# Mutating a nanobody against a DSBA-like thioredoxin domain

A tryptophan, set in a helix just after a cysteine and a proline, marks the binding site on the DSBA-like thioredoxin domain-containing protein from Candidatus Marsarchaeota group 2. Around it lie aromatic, aliphatic and charged side chains. The structures and binding effects described here are computational estimates that only experiment could confirm.

Target sequence: MVIQPMARVSLPSVVVVHYVDPVCPWGLGVERVVDELKGIYRDRLGVEYRVCVAVDDIDQWMQRYGFDSKSIVDFHKKISSLMGVSFDPEFIFKIGLNTSRPACRALKAAQRQDELKASKYFRRMLKAFLIDVRPYNQDNIFAIAREAGLDDQKLSRDVNSKSVEEELNKDMEEREKIGASFQDIVISTAEGRSERVSGIFQVDSIVEIIDRLLPGLHKYTQGARLGVGQ

Starting nanobody: QVKLQQSGGGLVQPGGSLRLSCAASESISGVYVMGWYRQAPGNQRELVATITSGGTINYADSVKGRFTISRDNAKNTVYLQMNNLEPGDTAVYYCNLELLKDYGPPYDYWGQGTQVTVSS

The predicted pose of the binder on its target:
Amino acid sequence: MVIQPMARVSLPSVVVVHYVDPVCPWGLGVERVVDELKGIYRDRLGVEYRVCVAVDDIDQWMQRYGFDSKSIVDFHKKISSLMGVSFDPEFIFKIGLNTSRPACRALKAAQRQDELKASKYFRRMLKAFLIDVRPYNQDNIFAIAREAGLDDQKLSRDVNSKSVEEELNKDMEEREKIGASFQDIVISTAEGRSERVSGIFQVDSIVEIIDRLLPGLHKYTQGARLGVGQ
Amino acid sequence: QVKLQQSGGGLVQPGGSLRLSCAASESISGVYVMGWYRQAPGNQRELVATITSGGTINYADSVKGRFTISRDNAKNTVYLQMNNLEPGDTAVYYCNLELLKDYGPPYDYWGQGTQVTVSS
């Protein structure tokens, strides 16, 4: 018989919400900062993901923004430079992207299995499609889920369900109400204070914002001498 | 809609200094590149200096070591300190803001232009 630890994990003092699409390049830069924040705040930081469709129809997306093949590549190079993260600026064409909705539905369904594996799945999809330029299709979407440790048979049953559609729509409605962009995080405290942070890819700037919301939190979590002699 | 109001500029002797200012009409939320371009008569518009929302700065080779870009986020203002000015710096200087929101192309905003003249 294995004795399992009975320790209770404290609720996080601050929660970061990231609005994500598995083929949106902004996710590469934001996730790097989120990983750095996890290293600083550890169990004091909760991270939540809301899944939102960035490109529901590639032709409509291009028409809405006046994109052509060259301007998409130029735009991706600009994003890469601003984030300080490299990815293939031609990925949309190389992977054959027509709509990001299937990947978004899969990520939403993955969250129902395991939040940690779903976040790993999200980051693996970003790498697979934007950096490795693997073909964008259902077979590869599910293969990446298996690589992240998810049950791809359960995923296949869930991705077209009405409940996944409803959860996805709820996330997209929340994003619209808040006015959040794919390059944003929303920082919230247990006391209900919140701040939307846009386009900051340097962790120190975010630490300053968190310090304003909860003074001294990072110093507390970086090995401050808590409760003993203090 | 963001409006960019430029100030500064004018006539200066070679070796002199000027400071240009560009104030945005509202706080800028999002990923941006803000900076200065210049255009002399008969020439193409050229990049002078930029600063990103993340603080990364870039200078044209022709102005490195002489010009300094900076920003004051509380005032939504970007500055260009121009030192050791040369006649070749004579141009109309334009402030530019490229604002990236969501997964779509930048929105471009331009200031009205400010004349800088370095007398020979």
């Amino acid at each position: 018989m294995v004795i399992q630890p009975m320790a209770r994990v404290s609720l996080p003092s601050v929660v970061v919400v990231h609005y994500v699409d598995p083929v949106c390049p902004w996710g590469l830069g934001v996730e790097r900062v989120v990983d750095e924040l996890k290293g600083i705040y550890r169990d004091r930081l909760g991270v939540e993901y809301r899944v939102c469709v960035a490109v529901d129809d590639i032709d409509q997306w291009m028409q809405r923004y006046g994109f052509d093949s060259k301007s998409i590549v130029d735009f991706h190079k600009k994003i890469s430079s601003l984030m300080g993260v490299s990815f293939d600026p031609e990925f949309i064409f190389k992977i054959g992207l027509n709509t990001s909705r299937p990947a978004c539905r899969a990520l939403k369904a993955a969250q129902r299995q395991d939040e940690l594996k779903a976040s790993k799945y999200f980051r693996r999809m970003l790498k697979a499609f934007l950096i490795d330029v693997r073909p964008y299709n259902q077979d590869n979407i599910f293969a990446i889920a298996r690589e992240a440790g998810l049950d791809d048979q359960k995923l296949s049953r869930d991705v077209n369900s009405k409940s996944v559609e409803e959860e996805l729509n709820k996330d997209m409605e929340e994003r619209e109400k808040i006015g959040a962009s794919f390059q944003d995080i929303v920082i919230s405290t247990a006391e209900g204070r919140s701040e939307r942070v846009s386009g900051i890819f340097q962790v120190d700037s975010i630490v300053e914002i968190i310090d304003r919301l909860l003074p001294g939190l990072h110093k507390y979590t970086q090995g401050a001498r808590l409760g003993v002699g203090q | 809609q963001v409006k960019l109001q430029q100030s500064g500029g004018g006539l200066v002797q070679p070796g002199g200094s000027l400071r240009l200012s560009c104030a945005a009409s509202e706080s800028i939320s999002g990923v941006y590149v803000m900076g200065w371009y210049r255009q002399a008569p008969g020439n193409q518009r050229e990049l002078v200096a930029t600063i990103t929302s993340g603080g990364t700065i870039n200078y044209a080779d022709s102005v490195k070591g002489r010009f300094t870009i900076s920003r004051d986020n509380a005032k939504n203002t970007v500055y260009l300190q121009m030192n050791n000015l040369e006649p070749g710096d004579t141009a109309v200087y334009y402030c530019n803001l490229e604002l990236l929101k969501d997964y779509g192309p930048p929105y471009d905003y331009w200031g009205q232009g400010t004349q800088v003249t370095v007398s020979s």

Numbering runs sequentially along each chain, without an antibody scheme. The nanobody approaches mainly through its third binding loop, CDR3, supported by CDR1 and CDR2. All mutations are in the binder, and each variant is built from and compared with the incumbent, the best design so far.

## Gly30 to Ala, Ser53 to Pro, Asp102 to Asn

Predicted affinity decreases sharply. In CDR3, Asp102 forms a salt bridge with target Arg175 and backbone hydrogen bonds with target Trp26 and Gln183, whereas Gly30 and Ser53 only graze the surface. Losing the charge is a plausible cause, but the variant cannot be placed reliably.

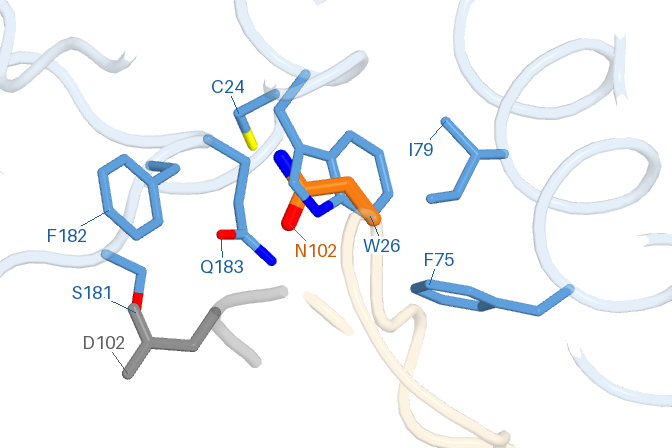
Asp102 to Asn, overlaid on the incumbent's pose, with the old side chain gray, the new orange, and target residues including Trp26 and Gln183 blue. These views use one predicted model apiece and draw its polar contacts as dashes; the text goes by what most predictions agree on, which may be fewer bonds.

## Val33 to Gly, Pro105 to Phe

This pair brings a large decrease in predicted affinity, leaving no dependable binding geometry. Val33 in CDR1 rests against target Leu82, and Pro105 in CDR3 against target Tyr65 and Phe67. Glycine removes a hydrophobic side chain, while phenylalanine adds bulk and releases proline's backbone restraint; either could matter.

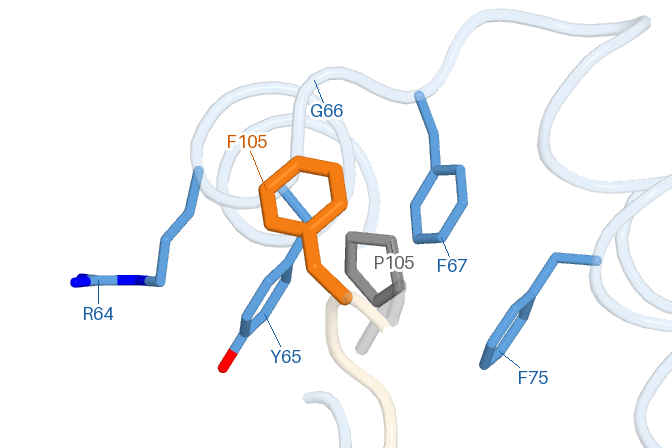
Pro105 to Phe beside target Tyr65, Phe67 and Phe75.

## Gly30 to His, Thr52 to Ser, Gly54 to Phe

Predicted affinity again decreases steeply. Thr52 in CDR2 touches target Leu82, and serine lacks its methyl group. Two peripheral glycines also acquire rings, although the modelled complex is too uncertain to demonstrate crowding.

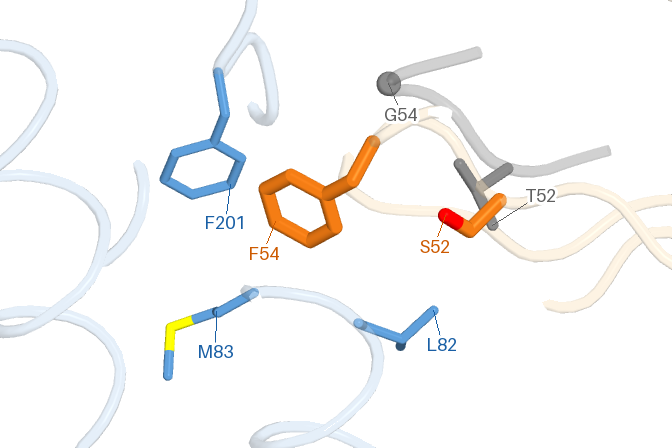
Gly54 to Phe and Thr52 to Ser near target Leu82, Met83 and Phe201.

## Gly30 to Ser, Tyr32 to Leu, Asp102 to Asn

The variant has much lower predicted affinity and no settled placement. Tyr32 in CDR1 only brushes target Leu82. Asparagine once more neutralizes the partner of target Arg175, which raises suspicion, but Gly30 changes on both occasions too.

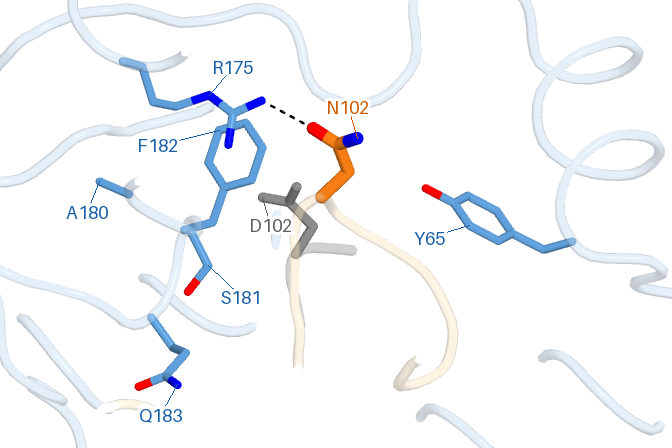
Asp102 to Asn with target Arg175, Ser181 and Gln183.

## Ser53 to Gly, Asp102 to Glu, Tyr103 to Ser

A large decrease in predicted affinity follows. Tyr103 in CDR3 fills a pocket lined by target residues including Pro25, Trp61, Phe75 and Ile79, and hydrogen-bonds to target His76. Serine would leave this space mostly empty, while glutamate keeps the neighbouring charge but extends its reach. No reliable structure tests either explanation.

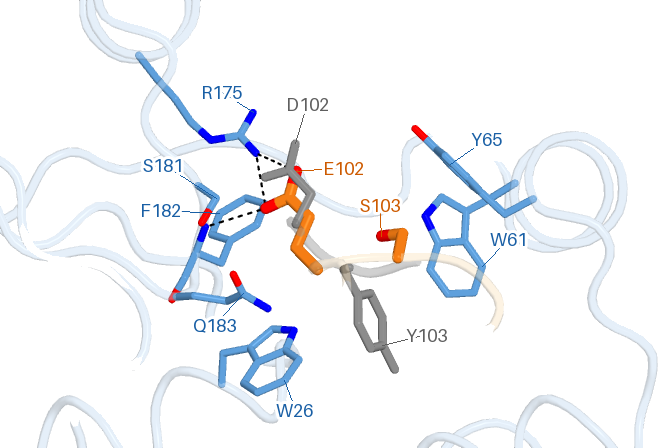
Tyr103 to Ser and Asp102 to Glu among target Trp26, Trp61 and Arg175.

## Glu98 to Tyr, Tyr103 to Phe, Pro105 to Ala

Together, these CDR3 mutations greatly decrease predicted affinity and leave the orientation unresolved. They remove Glu98's charge, which pairs with target Lys78, Tyr103's hydroxyl, the likely partner of target His76, and the proline ring lying against target Tyr65. Their costs cannot be separated.

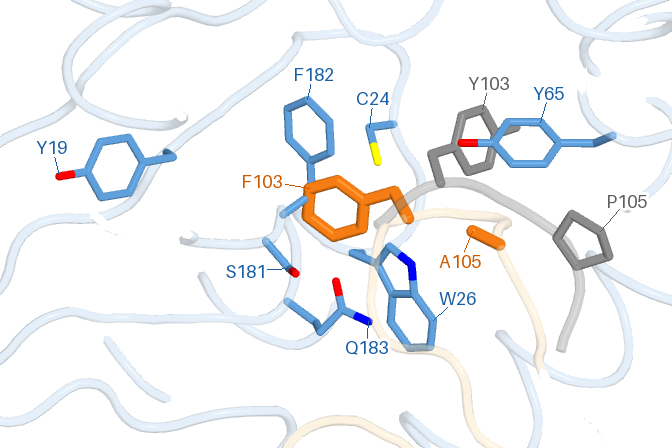
Tyr103 to Phe and Pro105 to Ala, superimposed on the incumbent's pose, near target Trp26 and Tyr65.

## Glu98 to Asp, Gly104 to Leu

Predicted affinity falls far below the incumbent's. Aspartate may be too short to reach target Lys78. Gly104 in CDR3 skims target Tyr65, Phe67 and Phe75, where a branched leucine might fit poorly, though no trustworthy complex emerges.

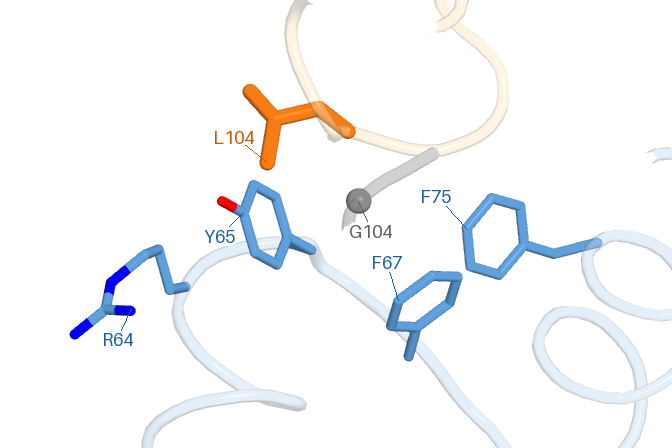
Gly104 to Leu, placed in the incumbent's pose, beside target Tyr65, Phe67 and Phe75.

## Ser29 to Tyr, Gly104 to Ser

Here too, predicted affinity decreases greatly and the placement is uncertain. Ser29 in CDR1 hydrogen-bonds to target Ser198, a geometry that tyrosine is unlikely to reproduce. Serine at 104 might instead alter the loop; the contacts do not settle the cause.

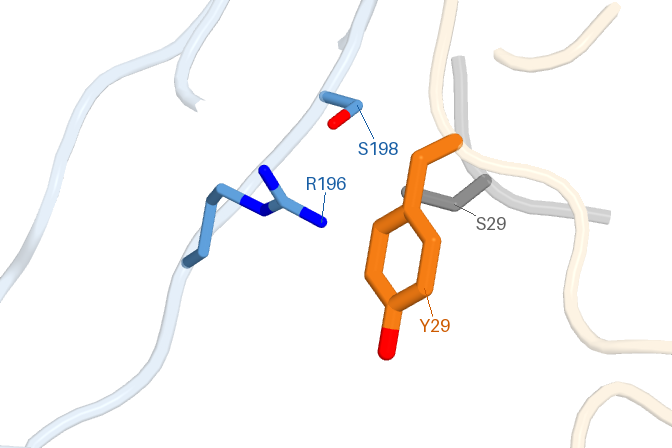
Ser29 to Tyr near target Arg196 and Ser198.

## Ser29 to Thr, Ser53 to Asn, Asp102 to Gln

The result is a steep decrease in predicted affinity, without a credible bound arrangement. Both serine replacements remain polar, but glutamine cannot sustain a salt bridge with target Arg175. Every variant replacing Asp102 has fared badly, although none isolates it.

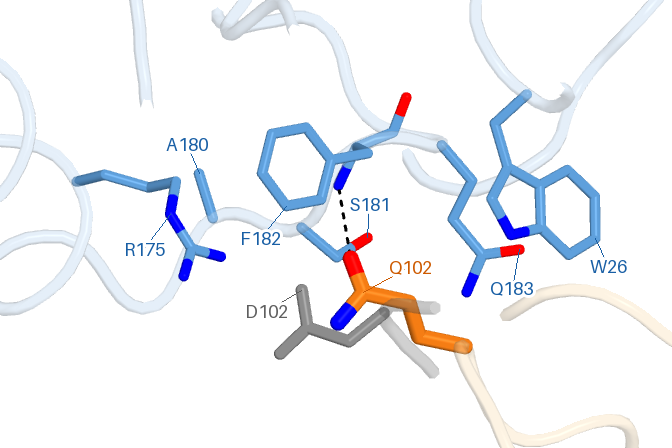
Asp102 to Gln with target Trp26, Arg175 and Gln183.

## Val31 to Asp, Gly54 to Arg, Asn58 to Asp

Predicted affinity increases, and this variant replaces the starting design as incumbent. In CDR1, Asp31 retains valine's contacts with target Trp26, Leu82 and Phe201, drops target Gly199, and turns simple contact with target Gln183 into a hydrogen bond.

In CDR2, where glycine merely grazed target Gln202, Arg54 lies along target Leu82, Met83 and Gly84. This added packing may offset the nearby positive charge of target Arg32. Position 58 has no persistent contact in either form. Elsewhere, binder Asp102 gains a backbone hydrogen bond to target Ser181, while binder Ser29 loses its bond to target Ser198.

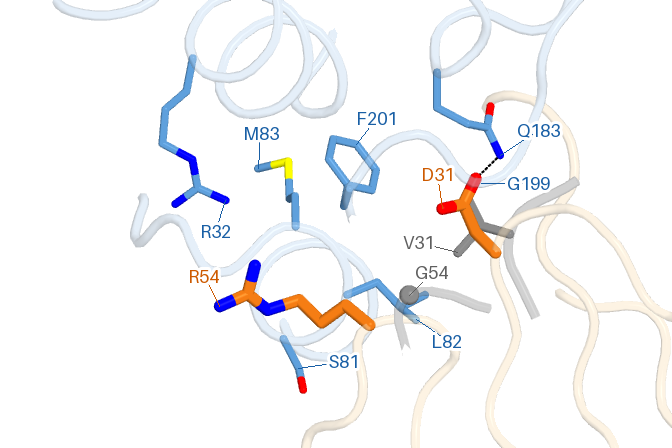
Val31 to Asp and Gly54 to Arg among target Arg32, Leu82, Met83 and Gln183.

## Arg54 to Gln, Thr56 to Asn, Tyr103 to Phe

Against the new incumbent, predicted affinity decreases sharply. Thr56 in CDR2 scarcely meets target Ser81, so losing arginine's packing or tyrosine's bond to target His76 seems more consequential. Both variants carrying Phe103 lack a reliable placement, hinting that a ring alone is insufficient.

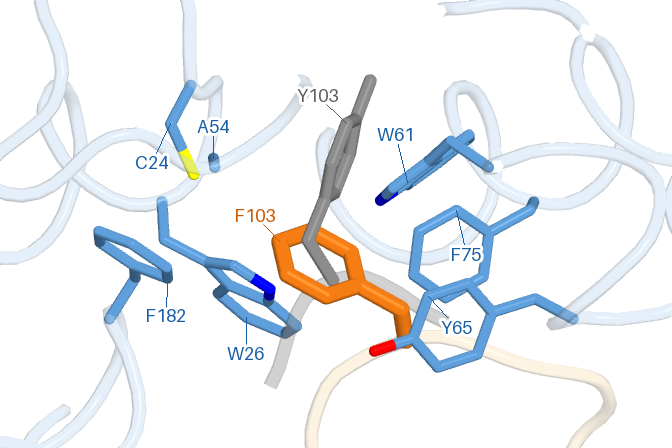
Tyr103 to Phe amid target Cys24, Trp61 and Phe75.

## Val33 to Ile, Leu100 to Phe

An increase in predicted affinity carries both mutations forward. Ile33 keeps contact with target Leu82 and also reaches target Lys78. In CDR3, Phe100 preserves leucine's contacts with target Trp26, Phe75 and Leu82 and its backbone bond to target Gln183, while adding target Lys78 and Ile79. The larger hydrophobic side chains probably cover this helical surface more completely.

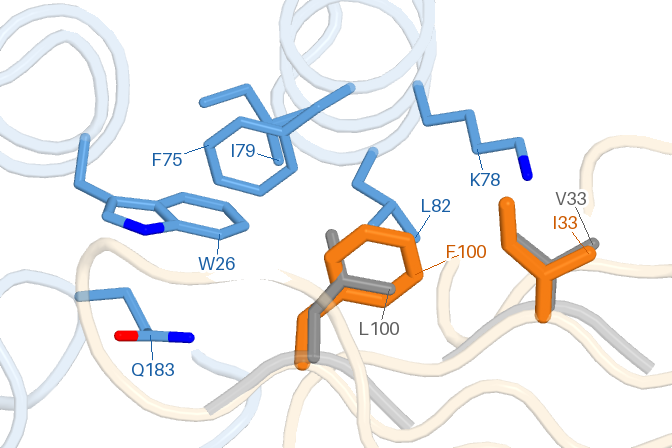
Leu100 to Phe and Val33 to Ile against target Trp26, Lys78, Ile79 and Leu82.

## Leu99 to Met, Gly104 to Arg, Tyr107 to Asp

Predicted affinity increases, and all three CDR3 mutations join the incumbent. Arg104 settles against target Tyr65, plausibly because its long chain and flat charged group suit an aromatic surface. Glycine is therefore dispensable here.

Positions 99 and 107 make no lasting target contact before or after, but could influence loop shape. Binder Pro106 gains contact with target Phe75 and binder Arg54 with target Gly84, while binder Asp31 loses target Trp26.

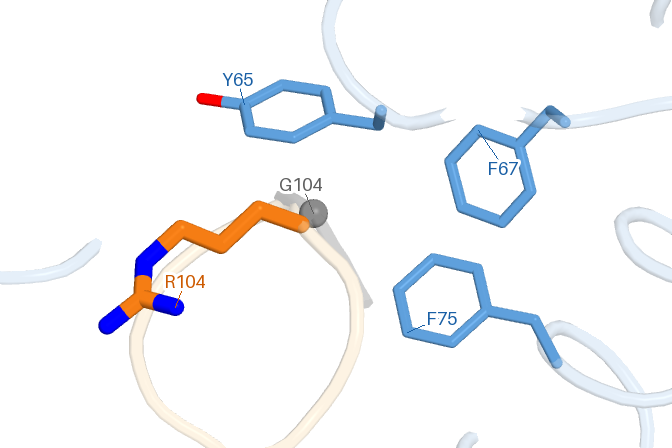
Gly104 to Arg beside target Tyr65, Phe67 and Phe75.

## Arg54 to Asp, Pro106 to Ser

This combination decreases predicted affinity. Asp54 removes the like-charge pairing with target Arg32 and keeps a backbone bond to target Gln202, but gives up packing against target Met83, Gly84 and Phe201. Ser106 hardly reaches target Phe75, and binder Asp31 loses target Leu82. Lost packing apparently outweighs any electrostatic relief.

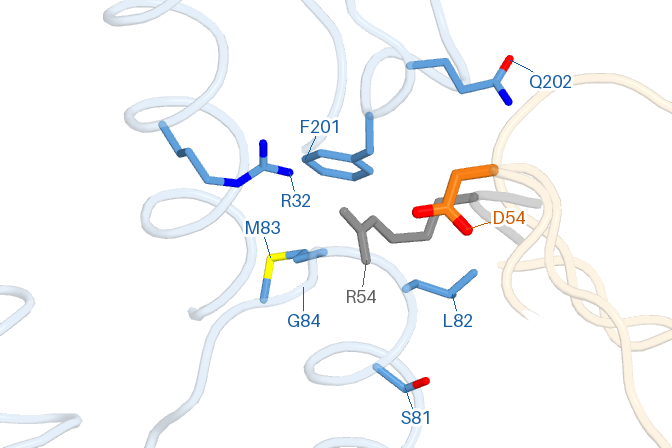
Arg54 to Asp near target Arg32, Met83, Phe201 and Gln202.

## Gly30 to Lys, Asp31 to Tyr

Predicted affinity decreases by a wide margin. Lys30 meets target Ser198, and Tyr31 touches target Trp26, Gln183, Gly199 and Phe201, but aspartate's hydrogen bond to target Gln183 and its contact with target Leu82 disappear. These losses may contribute, though the contacts do not fully explain so large a decline.

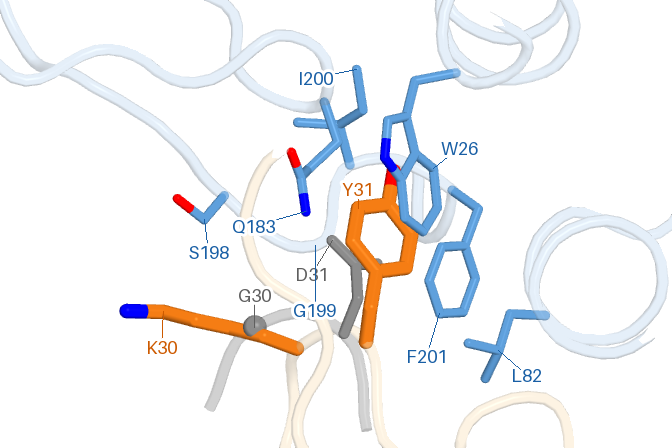
Asp31 to Tyr and Gly30 to Lys with target Trp26, Gln183 and Ser198.

## Glu98 to Gln, Phe100 to Gln, Tyr103 to Lys

The decrease in predicted affinity is large, and the complex becomes ill defined. Gln98 cannot form the salt bridge to target Lys78, while polar or charged groups replace the two rings that contact target Phe75. Both replacements probably suit their hydrophobic surroundings poorly.

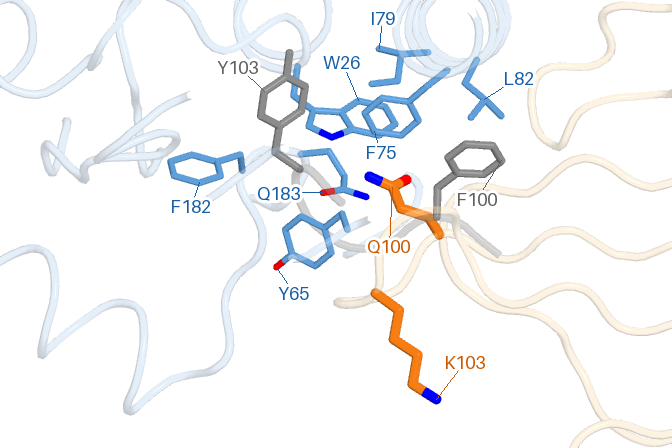
Tyr103 to Lys and Phe100 to Gln, overlaid on the incumbent's pose, near target Trp26, Phe75 and Ile79.

## Ser53 to Gly, Glu98 to Asp, Phe100 to Asn

Predicted affinity decreases severely, with no convincing placement. Ser53 makes only glancing contacts, so likelier causes are the shorter reach towards target Lys78 and the loss of the ring against target Trp26 and Leu82.

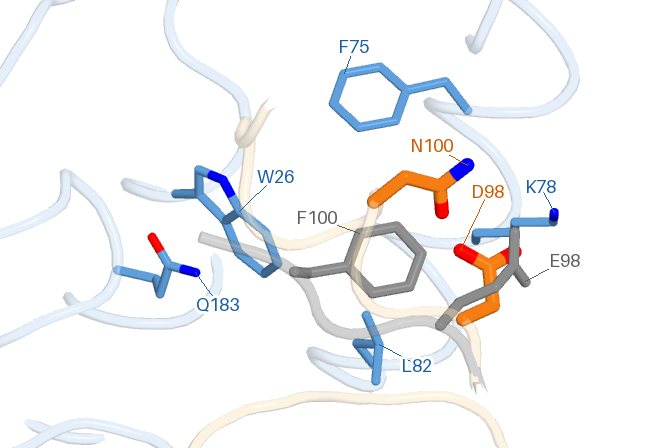
Phe100 to Asn and Glu98 to Asp, set in the incumbent's pose, beside target Trp26, Lys78 and Leu82.

## The resulting design and the target's preferences

The best design carries Val31 to Asp, Val33 to Ile, Gly54 to Arg, Asn58 to Asp, Leu99 to Met, Leu100 to Phe, Gly104 to Arg and Tyr107 to Asp. Its predicted affinity is far above the starting nanobody's, and its interface is modelled with confidence.

Final sequence: QVKLQQSGGGLVQPGGSLRLSCAASESISGDYIMGWYRQAPGNQRELVATITSRGTIDYADSVKGRFTISRDNAKNTVYLQMNNLEPGDTAVYYCNLEMFKDYRPPDDYWGQGTQVTVSS

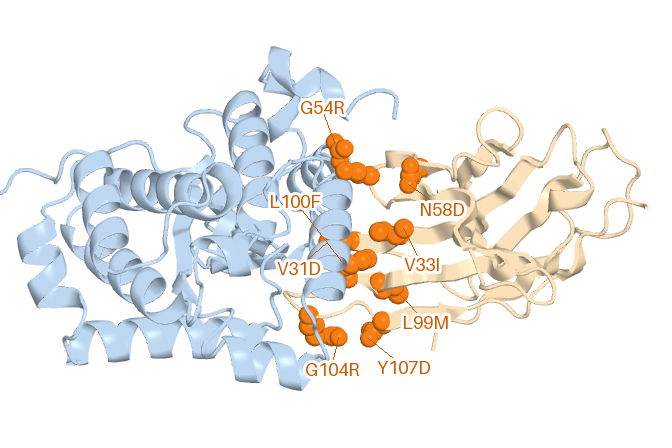
The final complex, with the target pale blue, the binder pale orange and the mutated side chains as orange spheres.

Because mutations always come in groups, preferences at single positions remain inferences. The predictions favor an interface carried by the binder's CDR3: glutamate at 98 for target Lys78, aspartate at 102 for target Arg175, a large hydrophobic side chain at 100 beside target Trp26, and tyrosine at 103 to fill the pocket and bond to target His76. Arginine at 104 and prolines at 105 and 106 cover the adjoining aromatic surface.

In the supporting loops, they favor aspartate at 31 for target Gln183, isoleucine at 33 and threonine at 52 against target Leu82, and arginine's long reach at 54. They argue against neutralizing or resizing the acids at 98 and 102, putting polar groups in place of the rings at 100 and 103, removing the hydroxyl at 103, or trading packing for charge matching. Glycine at 30 is also safer retained, since every variant replacing it has much lower predicted affinity.